Side-chain preferences of an antibody Fv modelled against the toxin RelE

A lone phenylalanine, set on a β-strand among largely helical surroundings, distinguished the site examined on RelE, an addiction module toxin from Pasteurellaceae. The site also included a helix rich in lysine and arginine and several aliphatic side chains. All structures and binding outcomes described here came from computational prediction, not experiment.

Target sequence: MQKIFKTKAFEKFARKAQISDEILLEAIYRANQGLIDADLGHFIIKQRIATNGRGRSGSYRMIIFYQINNRSYFVAGFAKNQQENLSAAEFIALKALSKIYQQLTDDELNLLLQNNKLIEIKQEISDDE

Starting Fv: VH: EVQLVESGGGLVQPGGSLRLSCAASGFVSKDAVMNWVRQAPGKGLEWVGEIQTKVNFYTTHYAESVKGRFTISRDDSKNSLYLQMNSLKTEDTAVYYCAREVEDILIKLLGRPPNNPWGQGTTVTVSS VL: DIVMTQTPLSLSVTPGQPASISCKSSQSVTNKAGITYLNWVLQKPGQSPQRLIYEVSTRDSGVPDRFSGSGSGTDFTLKISRVEAEDVGVYYCMQDFDNTTFGQGTKLEIK

The two are predicted to dock like this:
């Protein structure tokens, strides 16, 4: 099954924005069904928050490096009222970062996990807890 | 290897404005979160705010004591960080440090050790 | 804001003896993935601050192994196994789980 990660920077964004891991997983499940809000190429997709519930600041957008060797990575997020579209410079930076992730070996991935630079999003089955 | 140098401090009257700069040199990465931290005379460290990388849209966060009065910006083409301080109060008198926080996956993959340097500080005095 | 409380605020130690500094956070600084955002910073006399330890117990490059960090929940400790003259300065705990906050600092002096 596809493994799903978030960067340390994205985790802080999501926590401050009150975006749960369940919402992040739903965004990936929608993408797997072909429901992608924007496919930017270079393994980069943009997804909206799947729910209609949101705070005063409006809905959020997420940048995902999607399905690189059966792995997906949440790397950036922003509020809709903060930014509607990526600038050319922002996209160039994202392409460069995506290329690094495309070349990531299993050993390098494990190093990033050990150093808490990446955080795996657990795809747990619901239990009586 | 990364060196940070703050500048722009000085004497200013209450209600005045001042702009601080932080110049980065050495093996500088555009992928670092940058912080401002201050230290009032004889006191401890107080975080002022942060600015995220371009990939994270230069998002800023501020301490409550400065929110609405201070603005952090950066110019990656000049490897520079800025702190615009408006409506200054005597309580803002401090040495101001910039600090780099490495969040860049690239530095780890290149085999370089993490480097989180602080600058030498620049002094702001707010007095009549 | 998360309040960080250090004890003691001042510490006078004979060279070669151990030192211990406690830090309490007003709330958890651990995310749901189990990563704890607790750091220790040293400011030597006349110098800029420098980070010693991040994520509770991980030493930064170049930090001697006589420095060790420990703790969980909201209670954290910095230990120096054998204090040397070069260790004098002010030690701060700090969290970067939310907006960064520092403890009051602990001044370490040599008797």
């Amino acid at each position: 099954m596809q493994k799903i990660f978030k960067t340390k920077a994205f985790e802080k964004f999501a926590r401050k924005a009150q975006i749960s891991d369940e919402i992040l997983l739903e965004a990936i499940y929608r993408a797997n069904q072909g429901l992608i809000d924007a496919d930017l190429g270079h393994f980069i997709i943009k997804q909206r928050i799947a729910t209609n519930g949101r705070g005063r600041s409006g809905s959020y957008r997420m940048i995902i490096f999607y399905q690189i060797n059966n792995r997906s990575y949440f790397v950036a997020g922003f509020a809709k009222n903060q930014q509607e579209n990526l600038s050319a410079a922002e996209f160039i930076a994202l392409k460069a970062l995506s290329k690094i992730y495309q070349q990531l070996t299993d050993d390098e991935l494990n190093l990033l996990l050990q150093n808490n630079k990446l955080i795996e999003i657990k795809q747990e089955i619901s239990d009586d807890e | 290897e990364v060196q940070l140098v703050e500048s722009g401090g000085g004497l200013v009257q209450p209600g005045g404005s001042l702009r601080l700069s932080c110049a980065a040199s050495g093996f500088v990465s555009k992928d670092a979160v940058m912080n401002w931290v201050r230290q009032a005379p004889g006191k401890g460290l107080e975080w002022v705010g942060e600015i995220q990388t371009k990939v994270n849209f230069y998002t800023t966060h501020y301490a409550e004591s400065v929110k609405g009065r201070f603005t952090i910006s950066r110019d990656d083409s000049k490897n520079s960080l800025y702190l615009q301080m408006n409506s200054l109060k005597t309580e803002d008198t401090a040495v101001y440090y910039c600090a780099r926080e490495v969040e860049d996956i690239l530095i780890k993959l290149l085999g370089r050790p993490p480097n989180n340097p602080w600058g030498q500080g620049t002094t702001v005095t707010v007095s009549s | 804001d998360i309040v960080m409380t250090q004890t003691p605020l001042s510490l006078s130690v004979t060279p070669g003896q151990p030192a211990s500094i406690s830090c309490k956070s007003s709330q958890s600084v651990t995310n749901k993935a189990g990563i704890t955002y607790l750091n220790w910073v040293l400011q030597k006399p006349g110098q800029s601050p420098q980070r010693l330890i991040y994520e509770v117990s991980t030493r930064d490059s170049g930090v001697p192994d006589r420095f060790s960090g420990s703790g969980s929940g909201t209670d954290f400790t910095l230990k120096i196994s054998r204090v040397e003259a070069e260790d004098v300065g002010v030690y701060y705990c700090m969290q970067d789980f939310d907006n960064t906050t520092f403890g009051q600092g602990t001044k370490l002096e040599i008797k």

Numbering ran sequentially along each chain, without an antibody numbering scheme. Binder residues are marked VH or VL, and unmarked residues belong to RelE. Each mutant was built from and compared with the current lead, initially the starting Fv.

(1) The pair VH p.Phe57Tyr and VL p.Tyr37Asn was predicted to be severely damaging. VH Phe57, in CDR-H2, had rested against Phe78, Gln83, Leu86 and Glu90, and VL Tyr37, in CDR-L1, against Lys8. The mutant could not be placed reliably, so either the added hydroxyl or the lost ring could have been responsible.

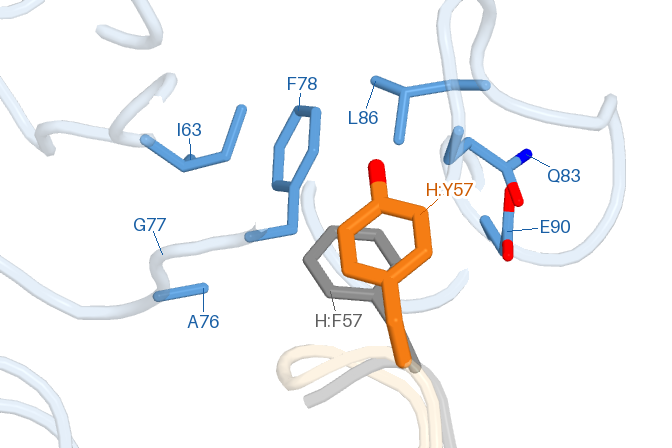
VH p.Phe57Tyr near Phe78, Gln83, Leu86 and Glu90, with the old side chain gray, the new one orange and target residues blue. Only one of the repeated predictions is pictured each time, with dashes for its possible hydrogen bonds; only those that persist from model to model count as bonds in the text.

(2) Combining VH p.Glu50Ile with VL p.Glu55Ser was also predicted to be highly damaging. VH Glu50, in CDR-H2, had formed a salt bridge with Lys12, while VL Glu55, in CDR-L2, had hydrogen-bonded to Asn116. No dependable complex emerged. Both carboxylates plausibly mattered, but their contributions could not be separated.

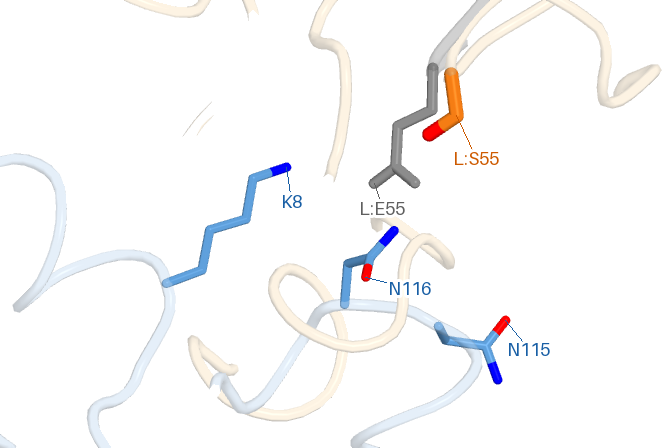
VL p.Glu55Ser near Lys8, Asn115 and Asn116, superimposed on the earlier design's pose.

(3) VL p.Phe97Gln, in CDR-L3, was predicted to be severely damaging. The phenylalanine had lain against Arg15, to which it also made a backbone hydrogen bond. The mutant's binding mode was uncertain, but a flexible amide probably replaced poorly the flat surface that a ring offers arginine.

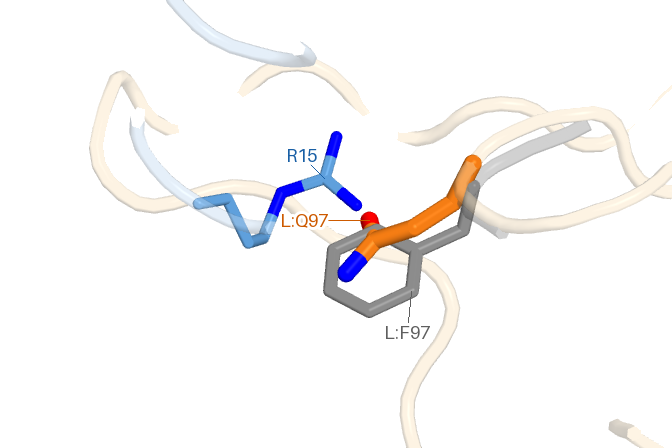
VL p.Phe97Gln beside Arg15, overlaid on the earlier design's pose.

(4) For VL p.Asp98Arg, the predicted effect was damaging. This CDR-L3 aspartate had formed a salt bridge with Lys16. Although the new geometry was unresolved, reversing the charge beside a basic helix would be expected to turn attraction into repulsion.

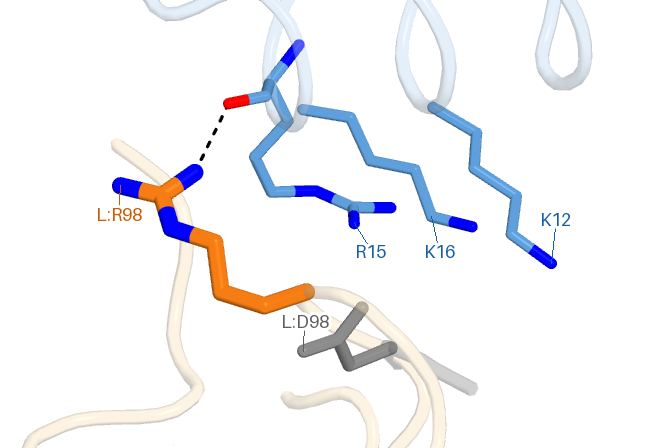
VL p.Asp98Arg with Lys12, Arg15 and Lys16.

(5) VL p.Phe97Val was predicted to be strongly damaging. It removed the ring that had met Arg15, and no trustworthy arrangement was obtained. Since valine is also nonpolar, hydrophobicity alone appeared insufficient here.

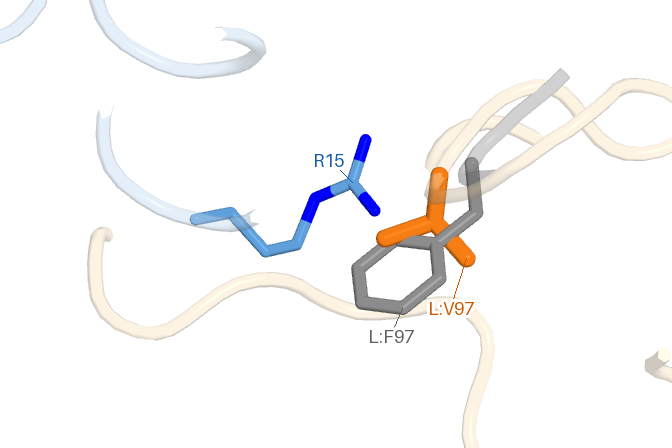
VL p.Phe97Val beside Arg15.

(6) Together, VH p.Phe57Lys and VL p.Asp98Glu were predicted to be damaging. The former put a charge where a ring had met Phe78 and Leu86, and the latter lengthened the acidic partner of Lys16. The modelled complex was too uncertain to show which mattered.

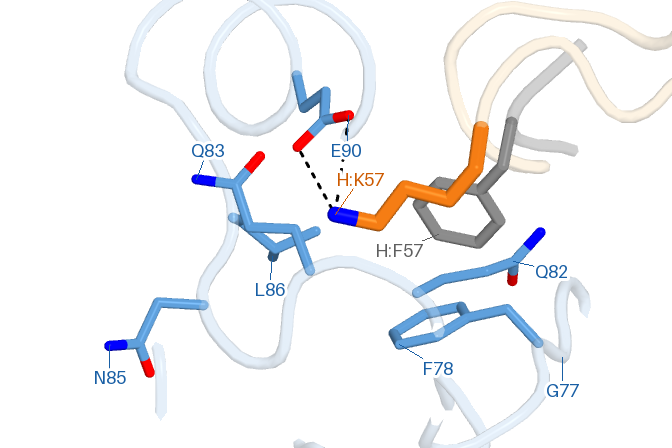
VH p.Phe57Lys near Phe78, Gln83, Leu86 and Glu90.

(7) VL p.Phe97Asp was predicted to be severely damaging, leaving the starting Fv as the current lead. An aspartate might have paired with Arg15, yet no reliable placement resulted. Complementary charge apparently could not replace the ring's packing.

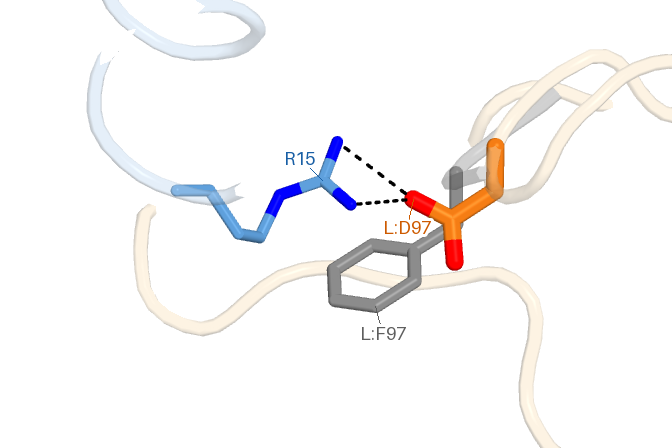
VL p.Phe97Asp beside Arg15.

(8) VH p.Lys54Leu, in CDR-H2, was predicted to be highly advantageous and was carried forward. Lysine had only grazed Ala89, Glu90 and Ala93, whereas leucine settled against all three. Despite the glutamate, the two alanines probably made this helical face better suited to a nonpolar partner.

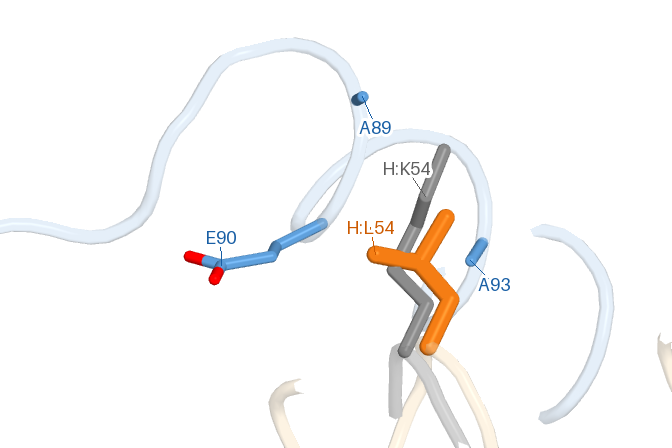
VH p.Lys54Leu with Ala89, Glu90 and Ala93.

(9) In the same loop, VH p.Asn56Leu was predicted to be damaging and was set aside. Asparagine had made marginal contact with Ala9, Val75 and Ala76, and leucine packed against both alanines. Elsewhere, VH Ile105 exchanged Tyr101 for Lys117, and VH Leu109 gained Leu112. This shift in CDR-H3 may have offset the local packing, but the contacts gave no clear explanation.

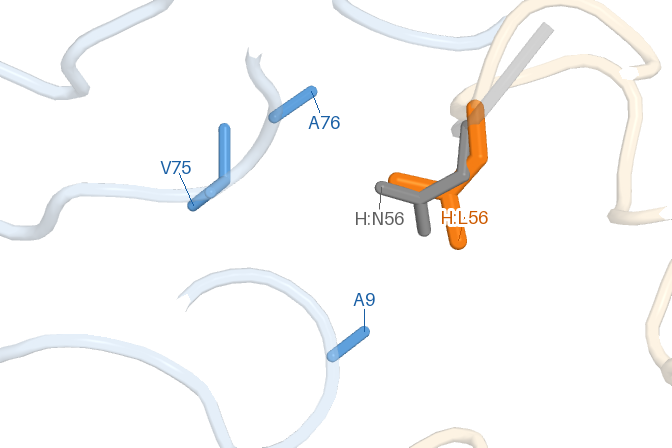
VH p.Asn56Leu with Ala9, Val75 and Ala76.

(10) VH p.Lys108Val, in CDR-H3, was predicted to be advantageous and entered the current lead. Lysine had scarcely reached Glu108, while valine rested on Leu112. A compact hydrophobic contact with this helix seemed more useful than a poorly engaged charge.

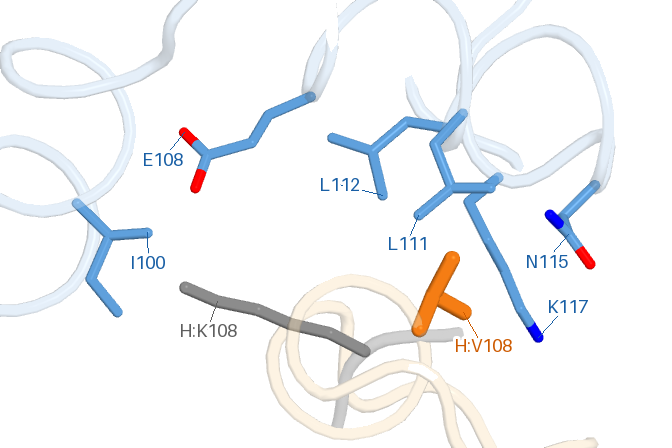
VH p.Lys108Val near Glu108, Leu111, Leu112 and Lys117.

(11) VL p.Asn31Gly with VL p.Phe97Val was predicted to be severely damaging. VL Asn31, in CDR-L1, had hydrogen-bonded to Glu11, whereas glycine merely brushed Arg15. VL Val97 still touched Arg15 but lacked the backbone hydrogen bond. New contacts of VH His61 with Lys16 and VL Ala33 with Ile119 did not compensate. The valine had been very unfavourable alone, so the cost of the glycine remained unclear.

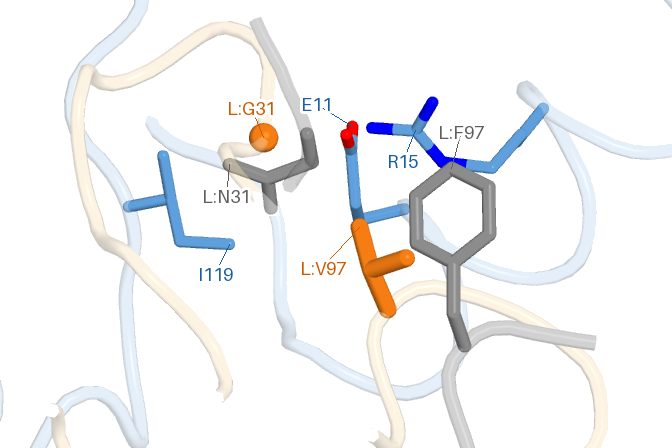
VL p.Phe97Val and VL p.Asn31Gly with Glu11, Arg15 and Ile119.

(12) The CDR-H3 pair VH p.Val102Asp and VH p.Asn115Gln was predicted to be advantageous, and both were retained. VH residue 102 only skimmed Lys117 before and after, and VH residue 115 had no persistent target contact in either form. VH His61 gained Lys16, and VH Glu103 formed a salt bridge with Lys8 as VL Tyr37 lost contact with that lysine. The benefit may have been indirect, through loop shape or charge, and could be assigned to neither substitution alone.

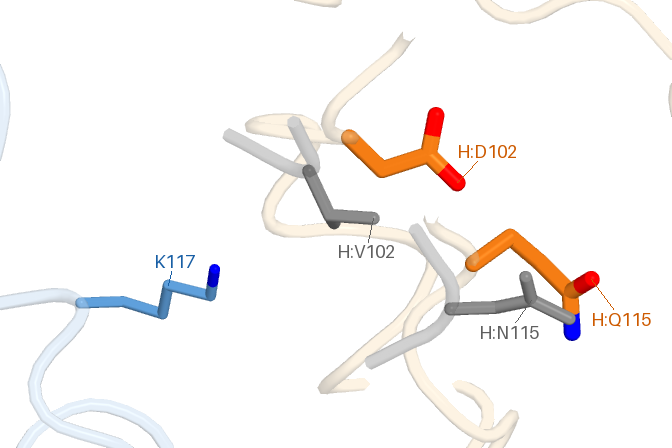
VH p.Val102Asp and VH p.Asn115Gln, shown with Lys117.

(13) VH p.Leu54Met was predicted to be tolerated, with no clear change, so leucine stayed. Methionine covered the same Ala89, Glu90 and Ala93, while VH Phe57 additionally reached Ile63. The patch seemed to accept either nonpolar side chain of this size.

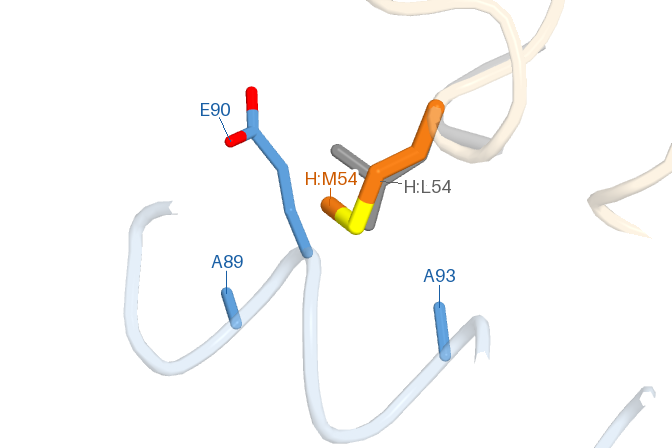
VH p.Leu54Met with Ala89, Glu90 and Ala93.

(14) The prediction for VH p.Glu103Gln, in CDR-H3, was neutral, and the current lead stood. Glutamine gave up the salt bridge with Lys8 and found no stable partner, while VL Tyr37 returned to that lysine. The bridge therefore appeared dispensable, perhaps because the two contacts were interchangeable.

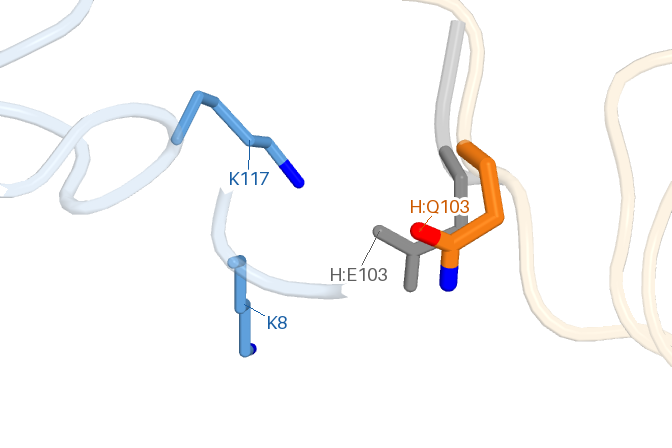
VH p.Glu103Gln with Lys8 and Lys117.

(15) Pairing VH p.Val55Tyr with VL p.Glu55Ser was predicted to be damaging. In CDR-H2, tyrosine kept valine's contacts with Ala93, Leu94 and Leu97, but neighbouring VH Leu54 lost Ala89. Serine forfeited the hydrogen bond to Asn116, although VL Tyr37 gained one to Glu11. Crowding by the ring, the shortened polar side chain, or both could have accounted for the result.

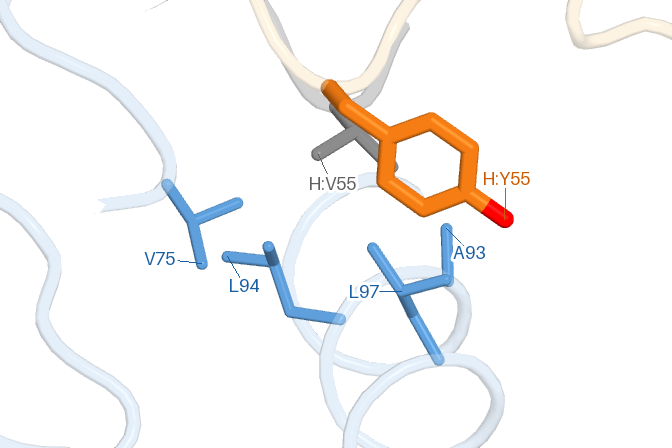
VH p.Val55Tyr with Val75, Ala93, Leu94 and Leu97.

(16) VH p.Ile105Val with VL p.Phe97Tyr was predicted to be tolerated without benefit, and neither was adopted. In CDR-H3, isoleucine had touched Ile100, Tyr101 and Leu112, of which valine kept only Leu112. The bridge from VH Glu103 to Lys8 also disappeared. VL Tyr97 preserved both the packing and the backbone hydrogen bond with Arg15, consistent with a preference for an aromatic ring.

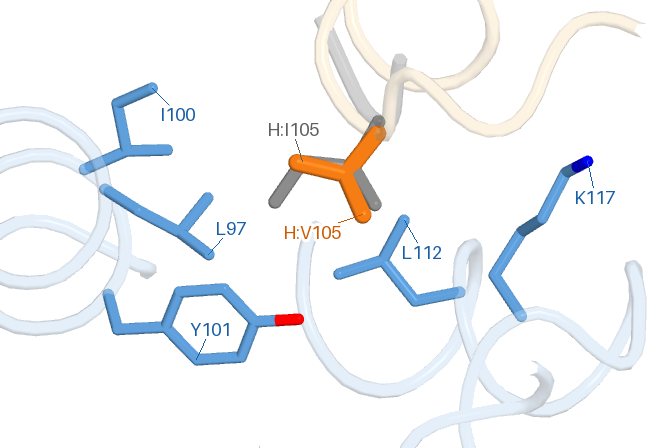
VH p.Ile105Val near Ile100, Tyr101 and Leu112.

The best design overall was mutant 12, carrying VH p.Lys54Leu, p.Val102Asp, p.Lys108Val and p.Asn115Gln with an unchanged VL. It was predicted to be far superior to the starting Fv, and its interface was modelled with confidence.

Final Fv: VH: EVQLVESGGGLVQPGGSLRLSCAASGFVSKDAVMNWVRQAPGKGLEWVGEIQTLVNFYTTHYAESVKGRFTISRDDSKNSLYLQMNSLKTEDTAVYYCAREDEDILIVLLGRPPQNPWGQGTTVTVSS VL: DIVMTQTPLSLSVTPGQPASISCKSSQSVTNKAGITYLNWVLQKPGQSPQRLIYEVSTRDSGVPDRFSGSGSGTDFTLKISRVEAEDVGVYYCMQDFDNTTFGQGTKLEIK

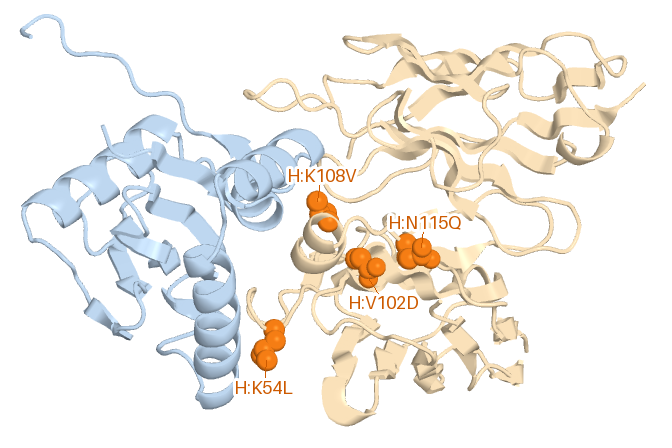
The whole final complex, with RelE pale blue, the Fv pale orange and side chains differing from the start as orange spheres.

Taken together, the predictions favoured a binder that met RelE with two kinds of surface. One was nonpolar: leucine or methionine at VH 54 against Ala89 and Ala93, and valine at VH 108 against Leu112, each in preference to lysine. VH Val55, Phe57, Ile105 and Leu109 extended this packing, although none was varied alone.

The other surface faced the basic helix. There the predictions favoured an aromatic ring at VL 97 for Arg15 and an acid at VL 98 for Lys16. Keeping VH Glu50 for Lys12, and VL Glu55 for Asn116, was supported only by paired substitutions, as was combining aspartate at VH 102 with glutamine at VH 115. The changes to avoid, on these predictions, were loss of the ring at VL 97, a positive charge at VL 98 and leucine at VH 56, where extra nonpolar contact did not make a better design.